# Variants of a minibinder against a histidine kinase

The target is a histidine kinase from Pseudomonadota, possibly a single domain of it.

Target sequence: MTRYLVSEENPSGRKLEDILLELRADVLLRCTKISHDLRPEALHVLANNVKVLEHLTEAIELAQDSSHLLNRAFGPSQADKGGPPRIGEA

Starting binder: NNVDDDEPLTPETRAQLYADIGELLARYAVVDQKIIDLDKGEDDEAERLKREALKIRKQILAKVERLMQ

This is the structural model for those sequences.
């Protein structure tokens, strides 16, 4: 599968914010595992992954804001229920 | 400005930093789940939780930086 996001061409796909929230949870779990590794390289990777958590948080906030804006303007998305996609879901 | 930031880490201090990071990551996971579980329209609580998550992340990064010295 070359697409993750729900659209007319991928109706079984997921909402952007839902995928990002799952990735953030996985990265957080990875941070927990890395934090038990005492090697200096693991510390550098931990620092990078904590920064990845920040970037994912920012991306989630933007995706949620877009969804909120579109819900107010056009009503909730129906693509995950088999309905027509909203702007950006086609 | 902490005097401890300029000193070599003892084995005991190093062990405590790792323990602190683990606990902070567990707290971050709890805060993250609360953000996910919020209903739309709880903007004040969402802002409070996001500020808490930011504080935890900054604490984790500071402790990691001490370990990398």
């Amino acid at each position: 599968m070359t697409r993750y996001l729900v659209s007319e061409e991928n109706p079984s796909g997921r909402k952007l914010e839902d995928i990002l929230l799952e990735l953030r949870a996985d990265v957080l779990l990875r941070c927990t595992k890395i934090s038990h590794d005492l090697r200096p390289e693991a510390l550098h990777v931990l620092a990078n992954n904590v920064k990845v958590l920040e970037h994912l948080t920012e991306a989630i906030e933007l995706a949620q804001d877009s969804s909120h804006l579109l819900n107010r303007a056009f009503g909730p998305s129906q693509a995950d229920k088999g309905g027509p996609p909203r702007i950006g879901e086609a | 400005n902490n005097v401890d930031d300029d000193e070599p880490l003892t084995p005991e201090t190093r062990a405590q930093l790792y323990a602190d990071i683990g606990e902070l990551l567990a707290r971050y996971a709890v805060v993250d789940q609360k953000i996910i579980d919020l209903d739309k329209g709880e903007d004040d609580e969402a802002e409070r939780l996001k500020r808490e998550a930011l504080k935890i992340r900054k604490q984790i990064l500071a402790k990691v930086e001490r370990l990398m010295q």

All structures described here, and all gains, losses and neutral effects, are computed rather than measured.

## Candidate 1

With Lys40Asp + Arg57Ala, predicted affinity increases greatly, and this candidate becomes the running best. In the binder's second helix, Ala57 still touches target Glu54 but gives up arginine's salt bridge to it and its contact with target Val50. Loop position 40 has no stable partner before or after. Binder Lys50 and Leu54 gain packing against target Thr57 and Glu54, respectively, so the helix may settle better, although neither replacement can be credited alone.

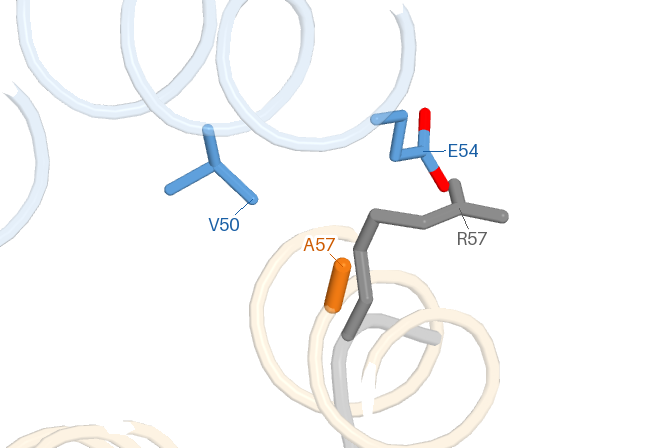
Arg57Ala near target Val50 and Glu54, with the old side chain gray, the new one orange and target residues blue. Here and below, any dashes link polar atoms that lie close in one sampled model; the description keeps to bonds found in a majority of the models.

## Candidate 2

Leu25Val + Lys50Thr + Leu61Met is predicted to bind much more weakly. In the binder's first helix, Val25 keeps target Cys31 and adds Thr32. Binder Thr50 trades a salt bridge with target Glu61 for a hydrogen bond to Gln64, while Met61 retains target Ala47 and Val50 but loses Lys51. Poorer fit at either former leucine could contribute.

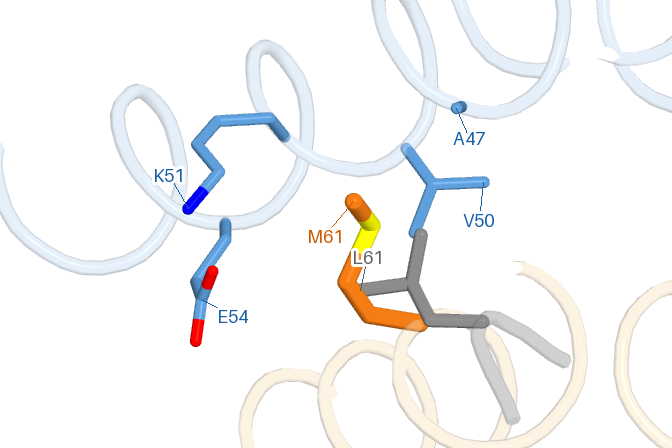
Leu61Met beside target Ala47, Val50, Lys51 and Glu54.

## Candidate 3

Tyr18Arg + Leu25Ala + Leu61Ile ranks far worse. In the running best, Tyr18 rests against target Leu38 and Leu43, Leu25 against target Cys31, and Leu61 against target Ala47, Val50 and Lys51. The candidate cannot be placed reliably, so a loss of hydrophobic packing is only an inference.

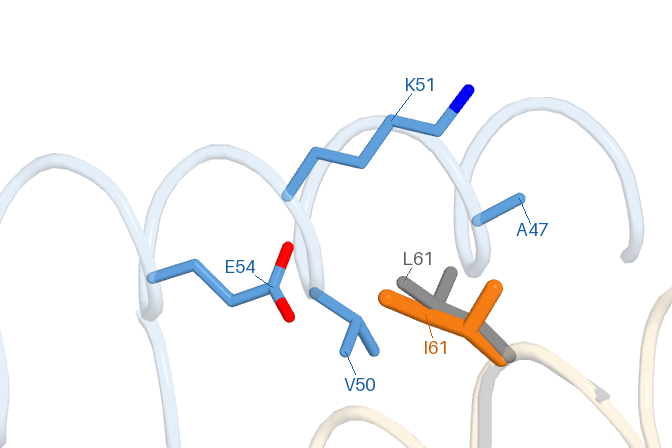
Leu61Ile, overlaid on the earlier design's pose, near target Ala47, Val50 and Lys51.

## Candidate 4

Asp32Arg + Lys58Tyr + Met68Ser is predicted to impair binding severely. Binder Asp32 and Lys58 originally form salt bridges with target Arg24 and Glu54, and Met68 covers target Leu43 and His44. The new arrangement is uncertain, but arginine could repel target Arg24, and serine offers little nonpolar surface.

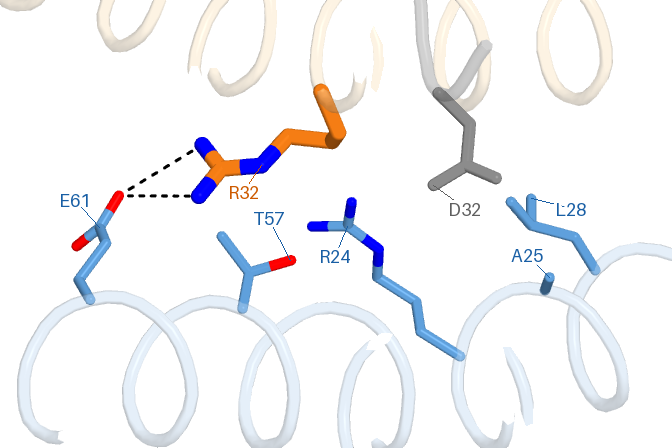
Asp32Arg with target Arg24, Ala25 and Leu28.

## Candidate 5

Tyr28Leu + Leu54Ser is predicted to be neutral and is not retained. Binder Leu28 still meets target Leu28 but lacks tyrosine's contact with target Leu53 and hydrogen bond to Thr57. Binder Ser54 hydrogen-bonds to target Glu54 in place of leucine's packing, which may offset some of the losses.

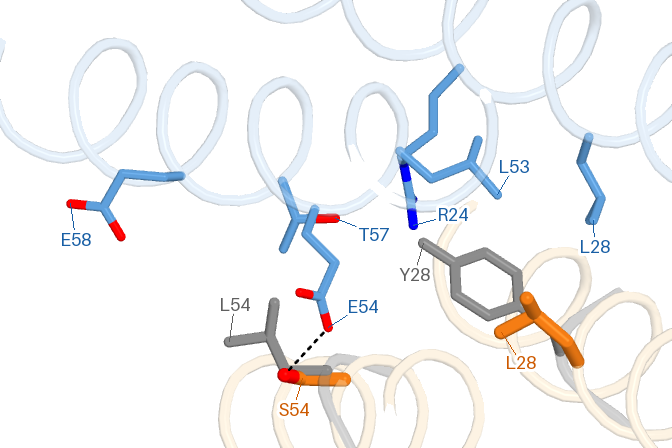
Tyr28Leu + Leu54Ser among target Leu28, Leu53, Glu54 and Thr57.

## Candidate 6

Glu47Lys + Ala53Leu is predicted to bind more tightly, and both replacements are carried forward. Binder Glu47 lies close to the likewise negative target Glu61, whereas Lys47 has no lasting contact. Binder Leu53 just reaches target Arg24 and Thr57, which alanine does not. Relief of repulsion, added packing or both may be responsible.

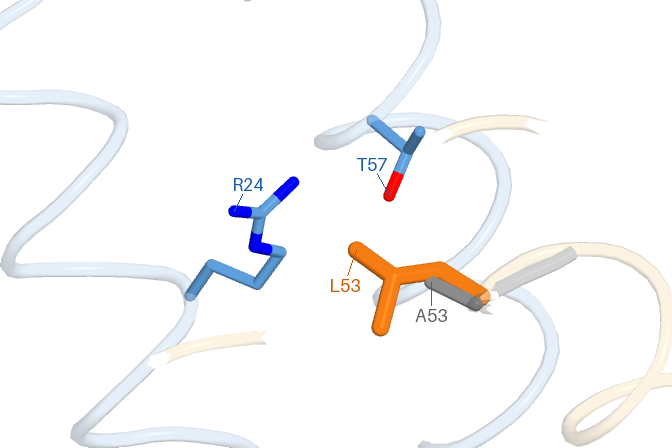
Ala53Leu next to target Arg24 and Thr57.

## Candidate 7

Predicted affinity decreases sharply with Ala29Phe + Leu61Val + Met68Trp. In the running best, Ala29 grazes target Leu28, Leu61 sits on target Ala47, Val50 and Lys51, and Met68 lies on target Leu43 and His44. No dependable structure emerges for the candidate. The large rings may crowd the interface, and valine may be too short.

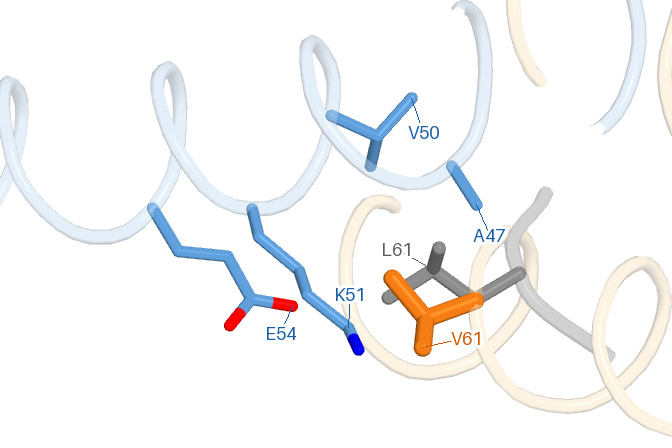
Leu61Val with target Ala47, Val50 and Lys51.

## Candidate 8

Asp32Leu + Leu54Glu leaves predicted affinity about the same, and the running best stands. Binder Leu32 leans on target Arg24 instead of pairing with its charge. Binder Glu54 only brushes target Glu54 and loses leucine's contact with target Thr57. Neither the salt bridge nor that packing appears indispensable.

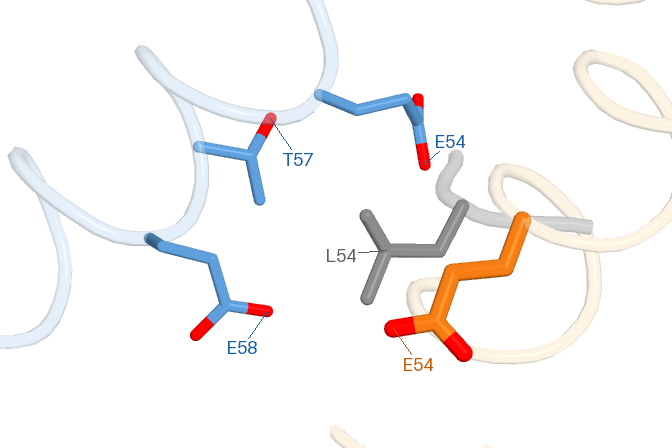
Leu54Glu near target Glu54, Thr57 and Glu58.

## Candidate 9

Tyr18Met + Leu61Lys is predicted to be strongly deleterious. Binder Met18 keeps target Leu38 and exchanges Leu43 for His36. Binder Lys61 forms a salt bridge with target Glu54 and still touches Val50, but leaves Ala47 and Lys51. An ion pair may be poor compensation for leucine's fit on this largely nonpolar patch.

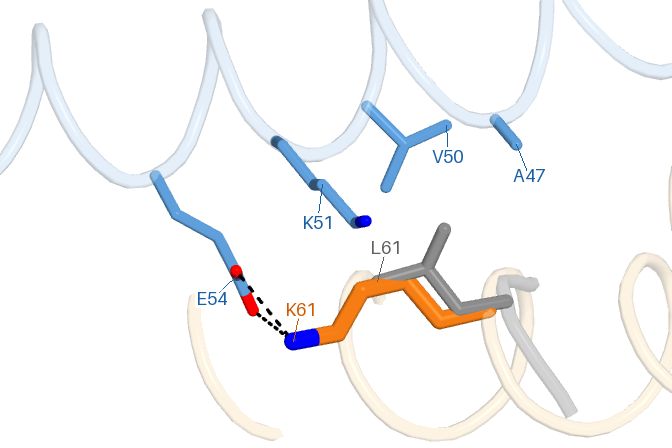
Leu61Lys beside target Ala47, Val50, Lys51 and Glu54.

## Candidate 10

Asp40Lys + Asp43Ile + Lys50Asn is predicted to improve binding and becomes the running best. Both outgoing aspartates only skim target His68. The restored binder Lys40 pairs with target Asp18, though near the positive Lys15, and binder Ile43 lies against target Gln64 and His68. Binder Asn50 keeps lysine's contact with target Glu61, adds Thr57, and hydrogen-bonds to Arg24 and Gln64. An amide, able to donate and accept hydrogen bonds, plausibly suits this polar site, but the three contributions are not separated.

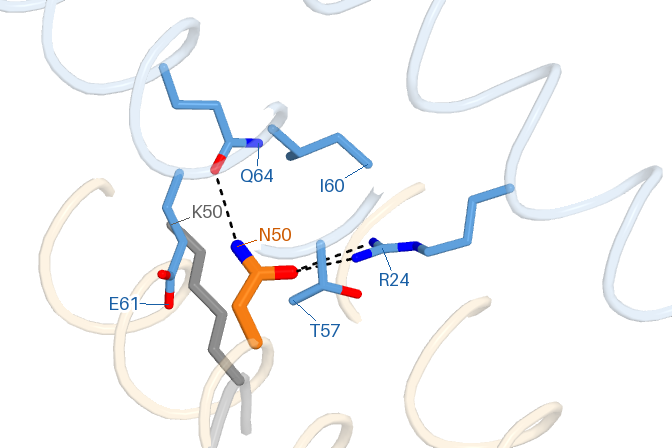
Lys50Asn among target Arg24, Thr57, Glu61 and Gln64.

## Candidate 11

Leu53Gln + Met68Tyr ranks level with the running best and is not kept. Binder Gln53 turns packing against target Arg24 into a hydrogen bond. Binder Tyr68 holds target Leu43 but not His44, and binder Tyr18 and Val64 also lose contacts. The new polar interaction may balance the reduced packing.

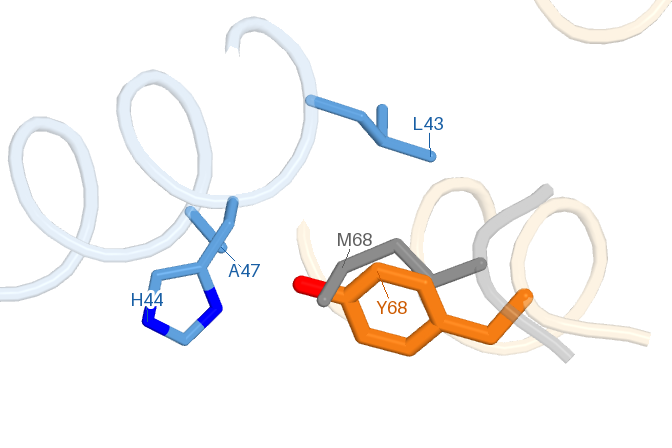
Met68Tyr with target Leu43, His44 and Ala47.

## Candidate 12

Lys40Asp + Ile43Glu has little effect on predicted affinity, so the running best remains. Binder Asp40 bridges to target Lys15 rather than Asp18, but approaches the negative Asp80. Either charge at this loop position thus meets both attraction and repulsion. Binder Glu43 keeps target His68, loses Gln64 and gains a salt bridge with Arg72, apparently an even exchange.

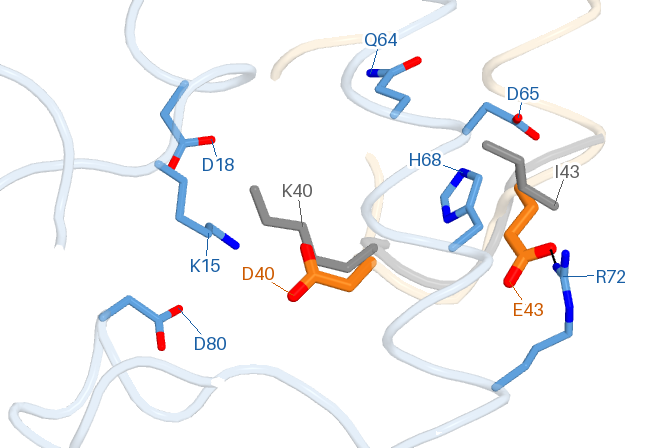
Lys40Asp + Ile43Glu near target Lys15, Asp18, His68, Arg72 and Asp80.

## Candidate 13

Leu25Val + Asn50Ser + Glu65Lys is predicted to bind more weakly. Binder Val25 shifts from target Cys31 to Thr32. Binder Ser50 retains only target Glu61, perhaps being too short for the hydrogen bonds to Arg24 and Gln64. Binder position 65 has no persistent contact in either form, making the other two replacements likelier causes.

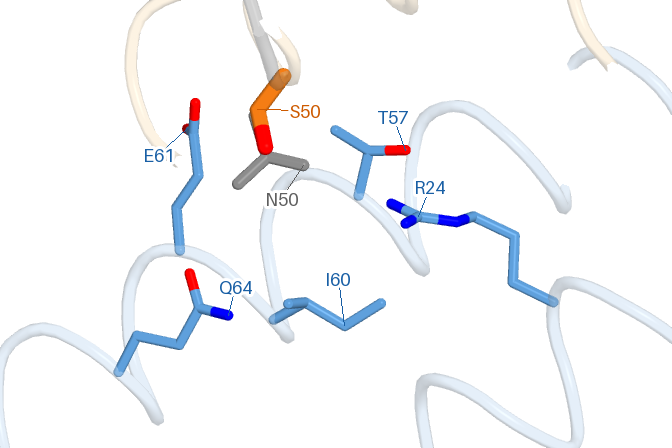
Asn50Ser among target Arg24, Thr57, Glu61 and Gln64.

## Candidate 14

Lys40Asp + Ala57Glu is predicted to be neutral and is not carried forward. Binder Asp40 again switches its salt bridge from target Asp18 to Lys15. Binder Glu57 adds packing with target Leu53 and a hydrogen bond to Thr57, but brings its charge close to target Glu54. These effects may cancel.

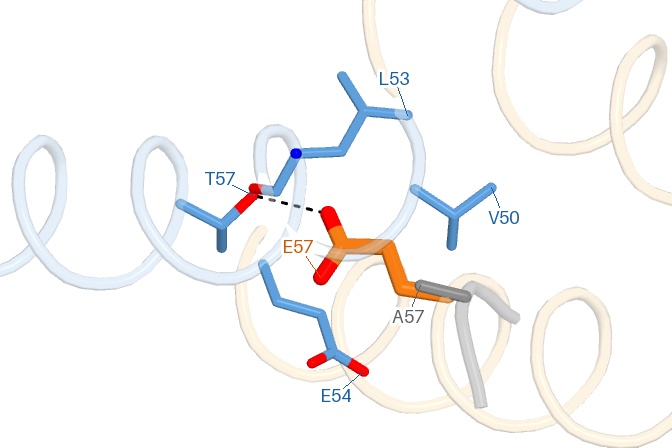
Ala57Glu beside target Val50, Leu53, Glu54 and Thr57.

## Candidate 15

With Tyr18Met + Ile43Gln, predicted affinity is essentially unchanged, and the running best holds. Binder Met18 again contacts target His36 and Leu38 without Leu43, while binder Gln43 keeps target His68 but loses Gln64. Tolerance of methionine here suggests that Leu61Lys is the main liability in candidate 9, although the backgrounds differ.

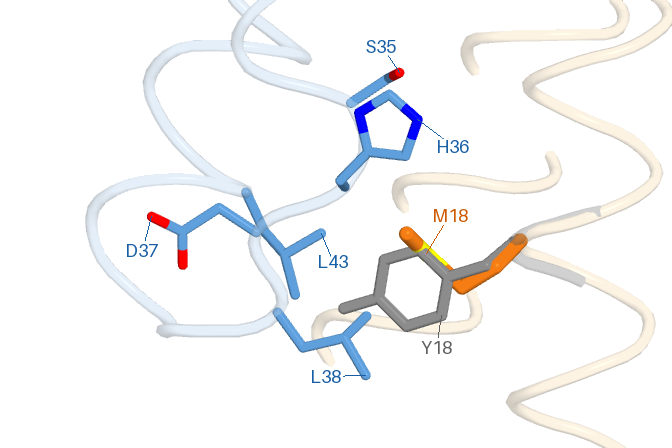
Tyr18Met near target His36, Leu38 and Leu43.

## Candidate 16

Leu53Trp + Leu61His ranks much worse. Binder Trp53 meets target Arg24 as leucine does, whereas binder His61 keeps target Ala47 and Lys51 but loses Val50. Binder Leu54 also parts from target Thr57. A polar ring probably fits the position 61 site poorly, though tryptophan's bulk may contribute.

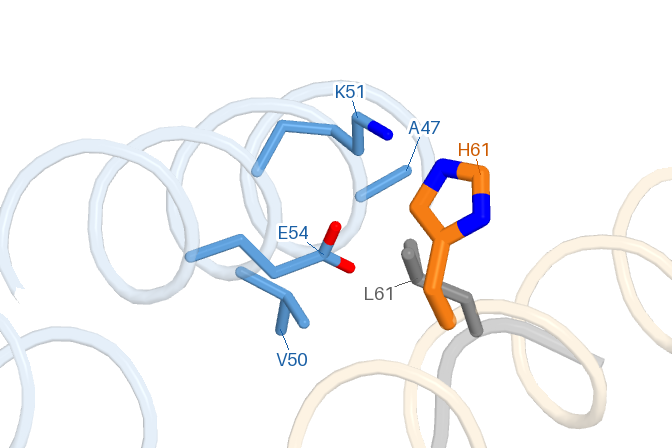
Leu61His with target Ala47, Val50 and Lys51.

## Candidate 17

Tyr18Arg + Leu61Ile is predicted to bind about as tightly as the running best and is not adopted. Binder Arg18 loses target Leu43 but lies along His36 and Leu38, hydrogen-bonding to the His36 backbone. Binder Ile61 keeps target Val50 and Lys51 without Ala47. Both replacements also occur in candidate 3, which points to Leu25Ala as the likely cause of that loss, allowing for the changed background.

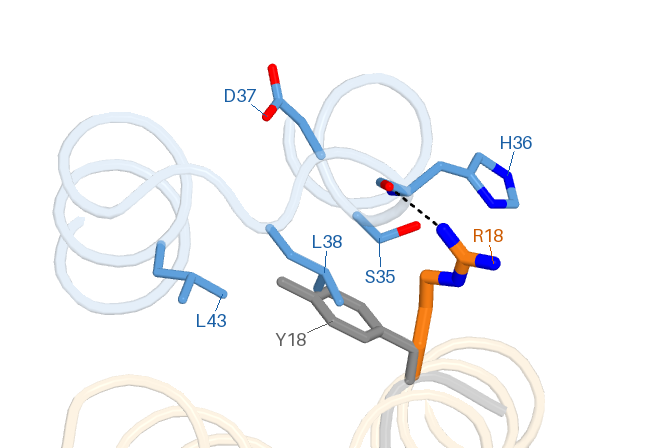
Tyr18Arg near target His36, Leu38 and Leu43.

## Best design and target preferences

Candidate 10 is the best overall. It differs from the start by Asp43Ile + Glu47Lys + Lys50Asn + Ala53Leu + Arg57Ala, ranks far better, and has a confidently predicted interface.

Final sequence: NNVDDDEPLTPETRAQLYADIGELLARYAVVDQKIIDLDKGEIDEAKRLNRELLKIAKQILAKVERLMQ

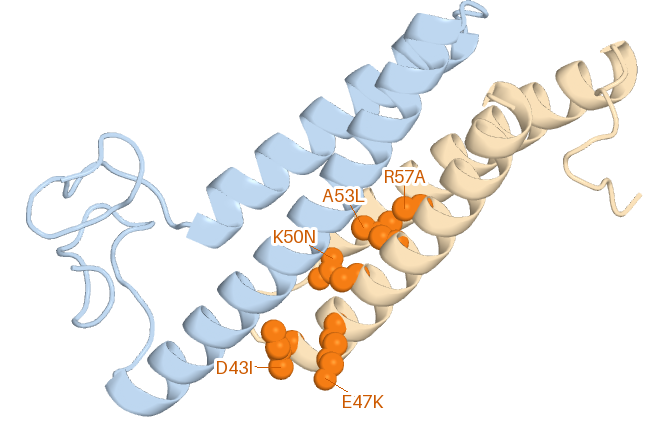
The final complex, with the target pale blue, the binder pale orange and side chains differing from the start as orange spheres.

The predictions favor aliphatic anchors on both binder helices: Leu25 against target Cys31, and Leu61 against target Ala47, Val50 and Lys51, with isoleucine tolerated at 61. Binder Tyr18, Val64, Leu67 and Met68 cover the hydrophobic surface around target Leu43, and other large side chains are accepted at 18 and 68.

On the polar part of the site, the favored combination has binder Asn50 hydrogen-bonding to target Arg24 and Gln64, with leucine at binder position 53, alanine rather than arginine at 57, and lysine rather than glutamate at 47. Binder positions 28, 40, 43 and 54 allow some variety.

The predictions argue against shortening binder Leu25 or Asn50, and against lysine, histidine, methionine or valine at 61. Arginine at 32, facing target Arg24, and serine at 68 are also suspect. Each of these preferences is inferred from combined replacements.